# Binding an ABM domain at a hydrophobic, cationic surface

The site posed a problem of mixed chemistry: nonpolar side chains, which favor burial, lay beside lysine and arginine, whose charges need water or a polar partner. It belonged to an ABM domain-containing protein from Alphaproteobacteria, possibly represented here by one domain, and the binder was a 94-residue helical miniprotein. All structures and effects on binding were computed, with nothing measured at the bench.

Target sequence: MILIEGTVRIPPANLEKARGVMEQMIRASRAEAGCIDYAYSVDVLDPGLIRVNERWESREALAAHFKTAHMATWRSFFPELGITDRSLRLYEADPEPI

Starting binder: SEEELEEAHIRSAAESLTVIYVQRLGLSLEDEEVMEKFYEFAYTQIKLFYENDDFDSEELRAGFREVLNETAGGKISEEKFRSAVREFYYFMML

Folding the sequences together gives this model.
Amino acid sequence: MILIEGTVRIPPANLEKARGVMEQMIRASRAEAGCIDYAYSVDVLDPGLIRVNERWESREALAAHFKTAHMATWRSFFPELGITDRSLRLYEADPEPI
Amino acid sequence: SEEELEEAHIRSAAESLTVIYVQRLGLSLEDEEVMEKFYEFAYTQIKLFYENDDFDSEELRAGFREVLNETAGGKISEEKFRSAVREFYYFMML
Repeated sequence: MILIEGTVRIPPANLEKARGVMEQMIRASRAEAGCIDYAYSVDVLDPGLIRVNERWESREALAAHFKTAHMATWRSFFPELGITDRSLRLYEADPEPI
Repeated sequence: SEEELEEAHIRSAAESLTVIYVQRLGLSLEDEEVMEKFYEFAYTQIKLFYENDDFDSEELRAGFREVLNETAGGKISEEKFRSAVREFYYFMML
């Protein structure tokens, strides 16, 4: 399993403008083959900080994700939305059931 | 065709990444020569990513140093340089 986690920054004033685009990106990503989970969350203590969490079945599924039409659309909004300070990590691990 | 759609996606990504780099480096979006050179760099790297399903860190680093020599003339800190190289990875991954 592949886990991607991290953060990006967006000016809080742009969150309302970004809502529809983020929703579209999340819904389309969750529908991809090999997507286990895909989520953006706003930090309750820092409204300009968006936490990113993704889980993918394989590196192949993740590579396909990077080339999707919805990913290309999402990237095109980055300058307008002021999305900056991307900090992401990739982990290869299998979760232990509790 | 799928090839035409992919080319459009690569060009769109290159346009966005160009703006990100030029702004990040404090260069002018009004400078057509700077914008063109960063676009050529970004397009080249994104096309390689689409072709290889990954990127070559050495080639990315070399290409970035070349575009900086052609556009900024000044040096950036090694930390800023490494951060800018990582921005390509994050931009493609997000």

Each round mutated the running best, which changed only when a variant was predicted to surpass it.

## The C-terminus and first helix

Round 1 introduced Ala13Leu/Asp53Tyr/Leu94Val. Ala13 had grazed target Arg75, Asp53 had formed a salt bridge with target Lys67, and the terminal Leu94 had nestled among target Val8, Val52, Phe78, Arg86 and Leu88. Predicted affinity fell steeply, and no reliable pose emerged. Losing the charge pair or shortening the leucine could each have been responsible.

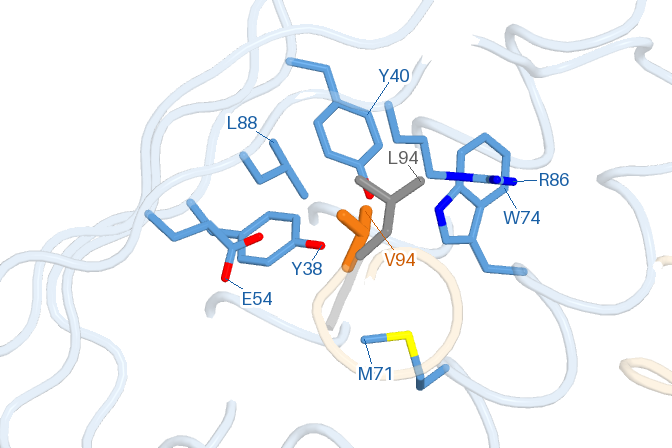
Leu94Val near target Tyr38, Tyr40, Arg86 and Leu88, with the old side chain gray, the new one orange and target residues blue. Only one of the repeated predictions is pictured each time, with dashes for its possible hydrogen bonds; only those that persist from model to model count as bonds in the text.

In round 2, Ile20Glu/Ile76Tyr replaced a first-helix residue lying against target Phe78 and a loop residue with no steady contact. The variant came out ahead in the prediction and became the running best. Glu20 formed a salt bridge with target Arg86, while Tyr76 stayed off the interface. The charge pair plausibly helped, although neither mutation was tested alone.

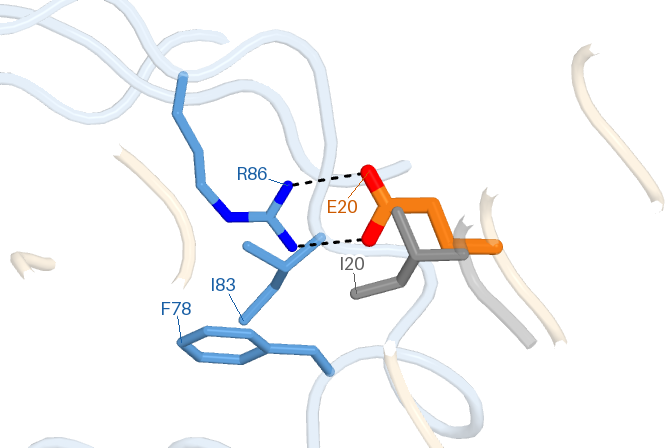
Ile20Glu with target Phe78, Ile83 and Arg86.

Round 3 tested His9Arg/Glu20Arg/Tyr90Gln. His9 had touched target Ala69 and Ala72, Glu20 had paired with Arg86, and Tyr90 had covered the target's Arg86–Leu88 segment. The set was predicted to be strongly deleterious, and its placement was uncertain. Arg20 may have repelled its former partner, and glutamine lacked tyrosine's broad packing face.

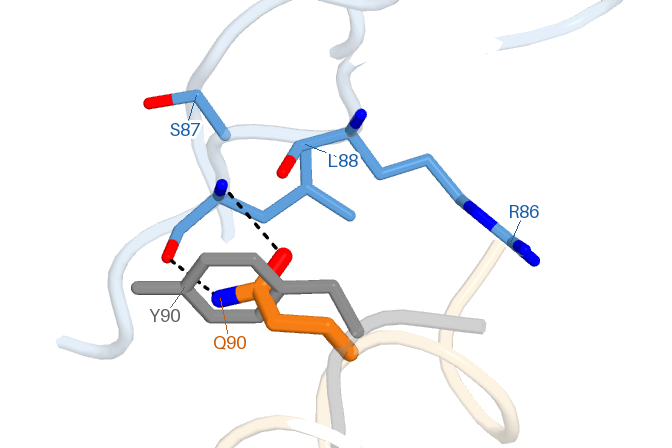
Tyr90Gln with target Arg86, Ser87 and Leu88.

## The second helix and the aromatic contacts

Round 4 combined Ser16Asn/Tyr50Leu/Ala62Glu. Ser16 had rested on target Pro79, Tyr50 had lain against target Lys67 while hydrogen-bonding to Arg75, and Ala62 had no regular partner. Predicted affinity rose, and all three were kept. Asn16 and Leu50 retained the packing, the Arg75 bond disappeared, and Glu62 made no steady contact. Binder Phe55 now reached target Leu62, Ala63 and Phe66, suggesting that added nonpolar burial outweighed the lost bond.

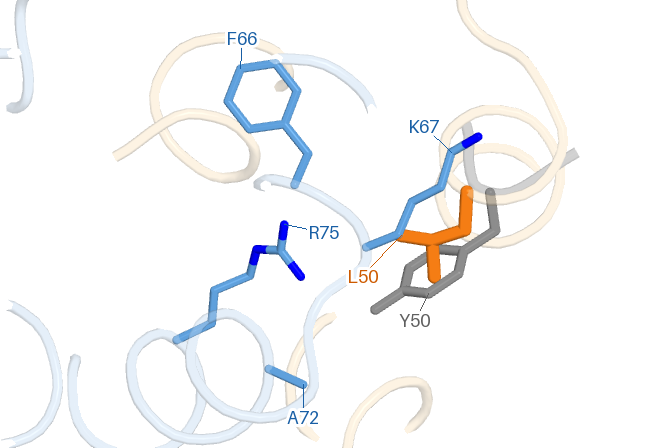
Tyr50Leu with target Phe66, Lys67, Ala72 and Arg75.

His9Phe/Glu20Ile/Tyr21Phe, in round 5, altered the contact with target Ala72, the bridge to Arg86 and a position without lasting contacts. It came out far behind in the prediction, with no trustworthy binding mode. Losing the bridge was one possible cause, though the starting design had accommodated Ile20.

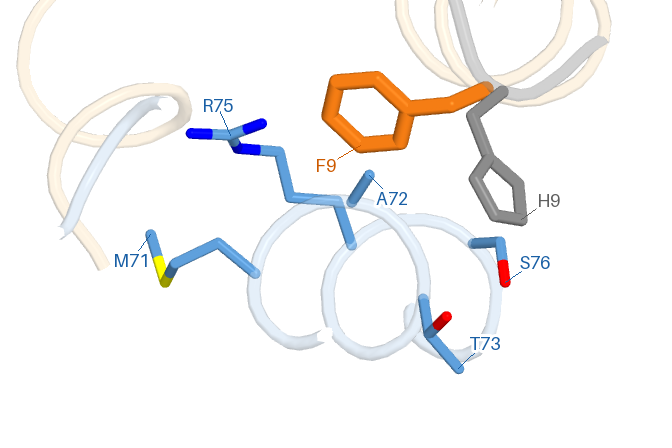
His9Phe overlaid on the earlier pose, near target Met71, Ala72 and Arg75.

Round 6 paired Glu20Gln/Phe91Leu, changing the partner of target Arg86 and a fourth-helix ring set against target Arg75 and Phe78. Binding was predicted to be much weaker, and the binder could not be placed reliably. Glutamine kept glutamate's shape without its charge, while leucine offered no ring for stacking; either loss may have mattered.

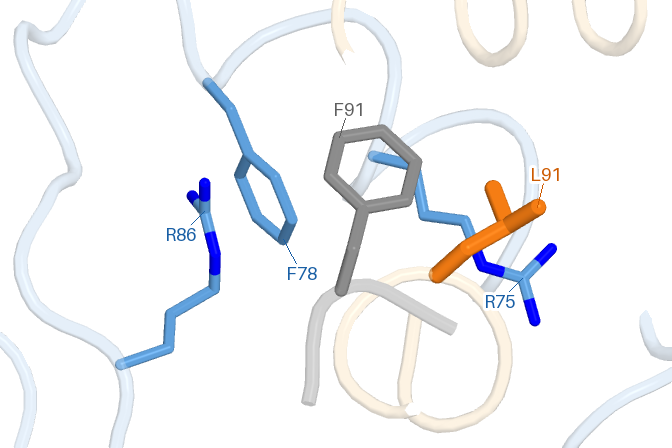
Phe91Leu overlaid on the earlier pose, with target Arg75, Phe78 and Arg86.

Round 7 brought Glu20Trp/Leu50Gln to the residues facing target Arg86 and Lys67, respectively. The pair was predicted to destabilize the complex severely and left the docking unresolved. Tryptophan could not form a salt bridge, and glutamine probably suited the lysine's hydrocarbon stem less well than leucine or tyrosine had.

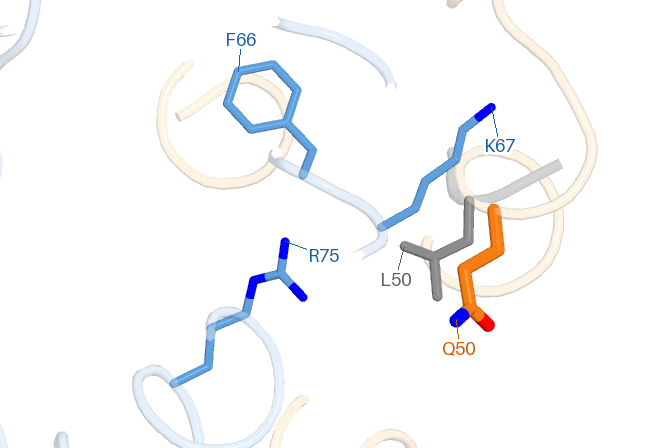
Leu50Gln overlaid on the earlier pose, with target Phe66, Lys67 and Arg75.

## Around the target's helices and Arg86

Round 8 made Glu20Asp/Met92Trp. Glu20 had bridged to target Arg86, and Met92 had leaned on target Arg75, hydrogen-bonding to it through its own backbone. Predicted affinity dropped sharply, without a dependable pose. Although the charge was conserved, aspartate may have been too short, or tryptophan too bulky.

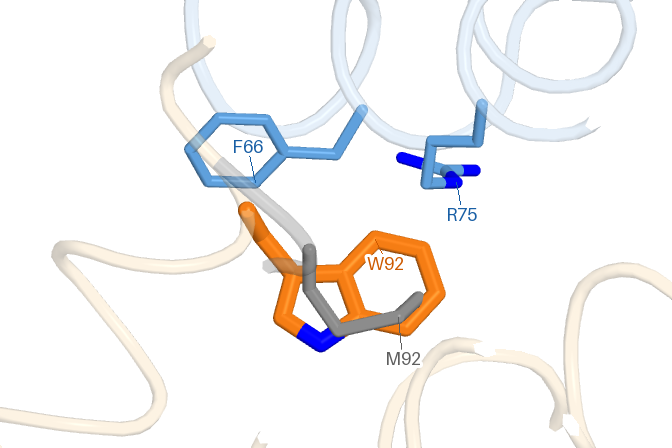
Met92Trp with target Phe66 and Arg75.

Asn16Asp/Glu20Leu followed in round 9, at the contacts with target Pro79 and Arg86. This variant was predicted to bind far more weakly, and its orientation was unclear. An acid one helical turn away apparently did not compensate for the one removed, and may itself have been costly to bury against proline.

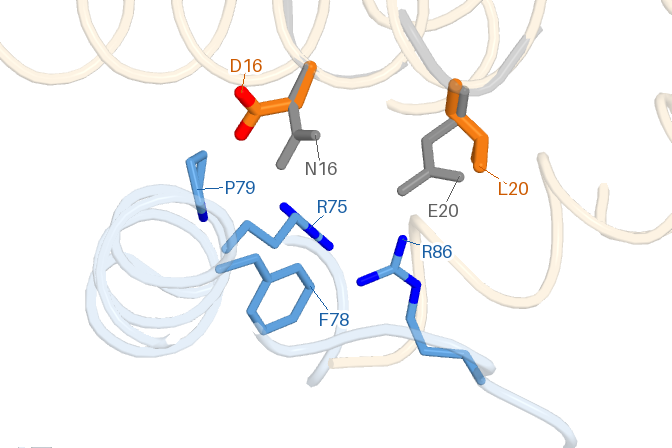
Asn16Asp/Glu20Leu overlaid on the earlier pose, with target Arg75, Phe78, Pro79 and Arg86.

In round 10, Phe49Leu/Leu50Gln changed neighbors that had lain against target Phe66 and Lys67. The prediction put the variant well behind and settled on no pose. Glu20 was intact here, so thinning this nonpolar patch seemed sufficient to undermine the interface.

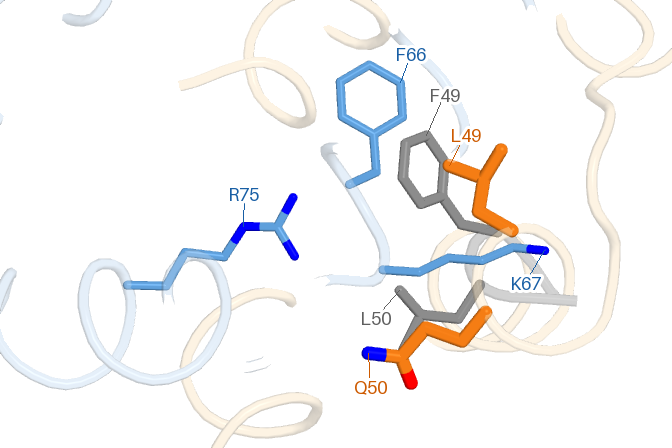
Phe49Leu/Leu50Gln with target Phe66, Lys67 and Arg75.

Round 11 examined Glu87Val/Phe91Gln. Binder Glu87 had also paired with target Arg86, and Phe91 had contacted target Arg75 and Phe78. The combination was predicted to be highly deleterious, yielding no credible arrangement. As in round 6, removal of the ring coincided with loss of an acid, so their effects could not be separated.

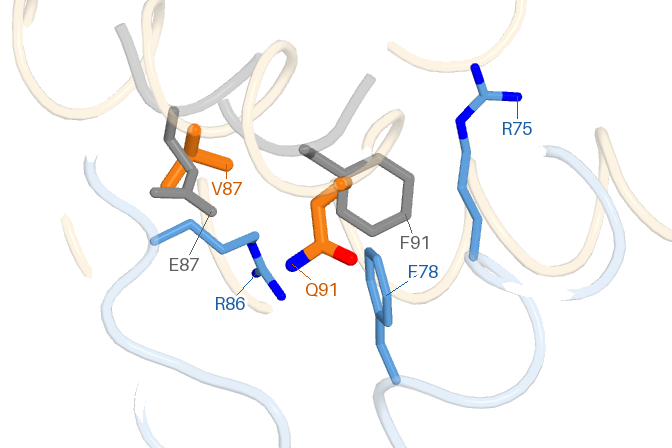
Glu87Val/Phe91Gln overlaid on the earlier pose, with target Arg75, Phe78 and Arg86.

Round 12 restored two starting residues through Glu20Ile/Leu50Tyr, at the contacts with target Arg86 and Lys67. Predicted affinity plunged, and the pose became unreliable. Both residues had been tolerated originally, so their suitability probably depended on the other mutations acquired since.

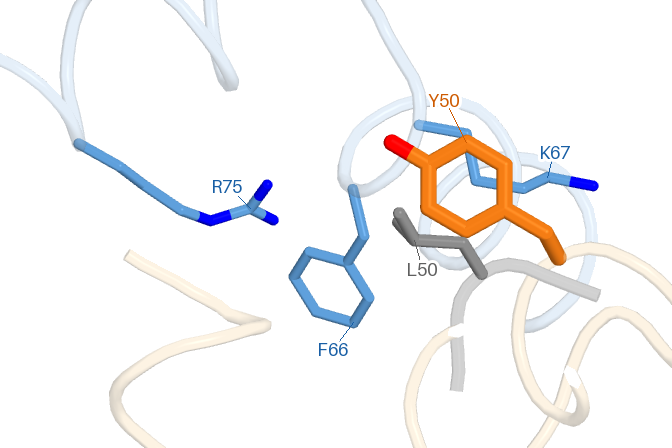
Leu50Tyr with target Phe66, Lys67 and Arg75.

Asn16Tyr/Met93Trp, in round 13, enlarged the side chains touching target Pro79 and Phe66. The complex was predicted to be greatly destabilized, with no well-defined geometry. Rigid rings may have crowded spaces that had accepted a small polar residue and a flexible methionine.

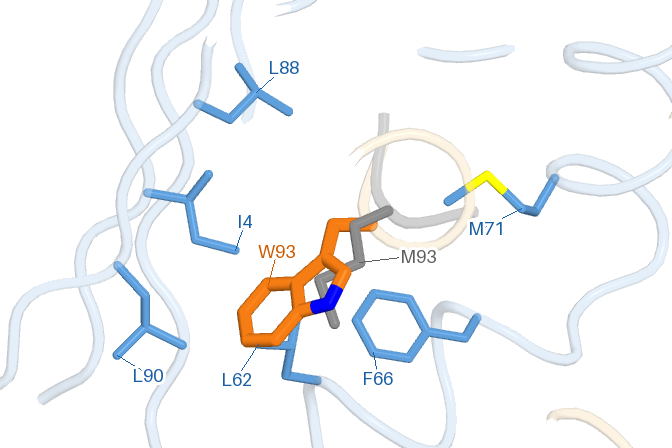
Met93Trp with target Ile4, Leu62, Phe66, Met71, Leu88 and Leu90.

## The periphery and the target's strand

Round 14 applied Arg24Glu/Ile46Thr to first- and second-helix positions lacking steady target contacts. The variant was predicted to bind more tightly and became the running best. Neither new residue engaged the target, but binder Asp56 gained a salt bridge to target Arg59, and Leu94 a backbone hydrogen bond to target Tyr40, while binder Glu87 lost its bridge. The effect was presumably indirect, perhaps a slight reseating or a better charge match to the cationic site.

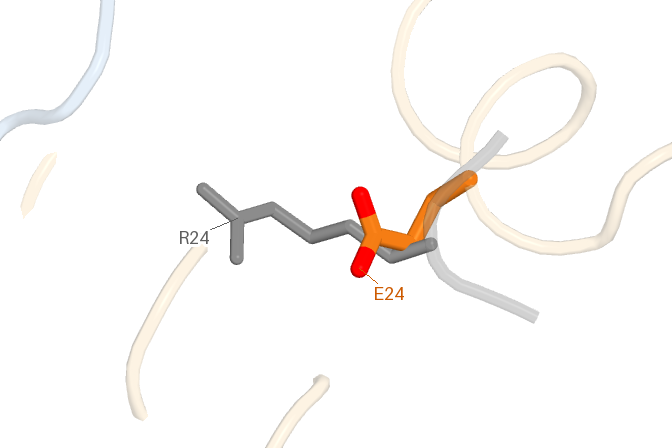
Arg24Glu, with no target residue near enough to draw.

Round 15 introduced Glu58Pro/Ala84Val in the third and fourth helices, again without persistent target contacts. The pair was predicted to be beneficial and was carried forward. The contacts were unchanged and did not explain the gain.

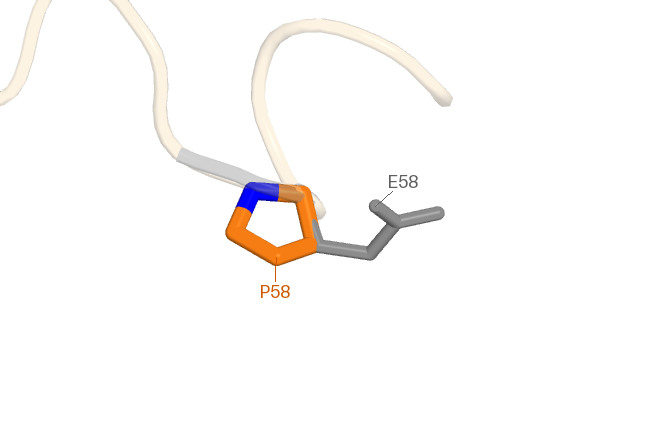
Glu58Pro, with no target residue close enough to show.

Round 16 tested Thr46Ser/Tyr90Asn. Thr46 had no stable partner, whereas Tyr90 had packed along target Arg86, Ser87 and Leu88. Predicted affinity fell heavily. Ser46 remained off the interface; Asn90 hydrogen-bonded to the backbone of target Arg86 and Leu88 but packed only against Arg86. Polar bonds seemingly could not replace the ring's coverage, consistent with round 3, although Ser46 may have contributed.

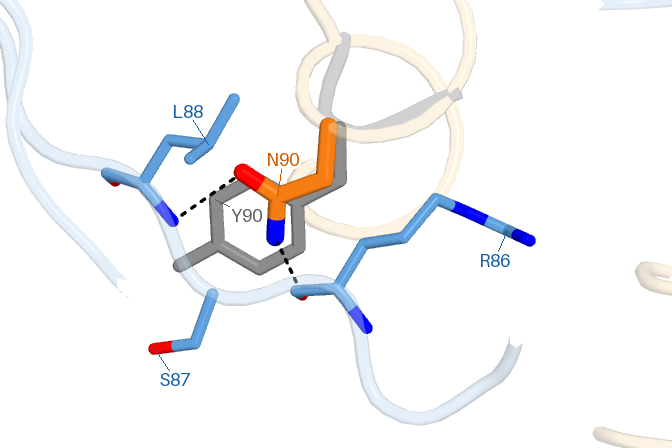
Tyr90Asn with target Arg86, Ser87 and Leu88.

## What the target wants from a binder

The best design came from round 15, carrying Ser16Asn/Ile20Glu/Arg24Glu/Ile46Thr/Tyr50Leu/Glu58Pro/Ala62Glu/Ile76Tyr/Ala84Val. It came out far ahead of the start in the prediction, with a confidently modelled interface.

Best binder: SEEELEEAHIRSAAENLTVEYVQELGLSLEDEEVMEKFYEFAYTQTKLFLENDDFDSPELREGFREVLNETAGGKYSEEKFRSVVREFYYFMML

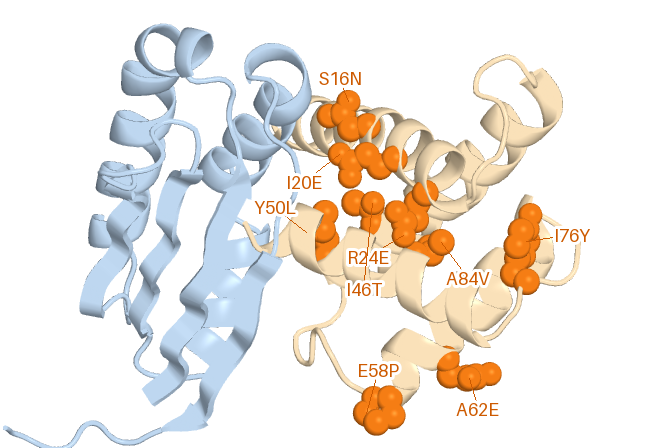
The final complex, with the target pale blue, the binder pale orange and side chains differing from the start as orange spheres.

The predictions favored a nonpolar center flanked by acids. At the binder's C-terminus, this meant Tyr90 along target Arg86–Leu88, Phe91 against Arg75 and Phe78, flexible Met92 and Met93 against Arg75 and Phe66, and Leu94 reaching Val8, Phe78 and Leu88. Binder Phe49, Leu50 and Phe55 covered the target helix around Phe66 and Lys67, and a compact, neutral residue at binder position 16 suited target Pro79. Binder Glu20, Asp53 and Asp56 paired with target Arg86, Lys67 and Arg59, respectively.

The predictions disfavored variants that removed the rings at binder positions 49, 90 or 91, placed glutamine at 50, added bulk at 92 or 93, or replaced Glu20 once it was established, even with aspartate. Because mutations always arrived in groups, these preferences were inferred from combinations and remained unproven for single residues.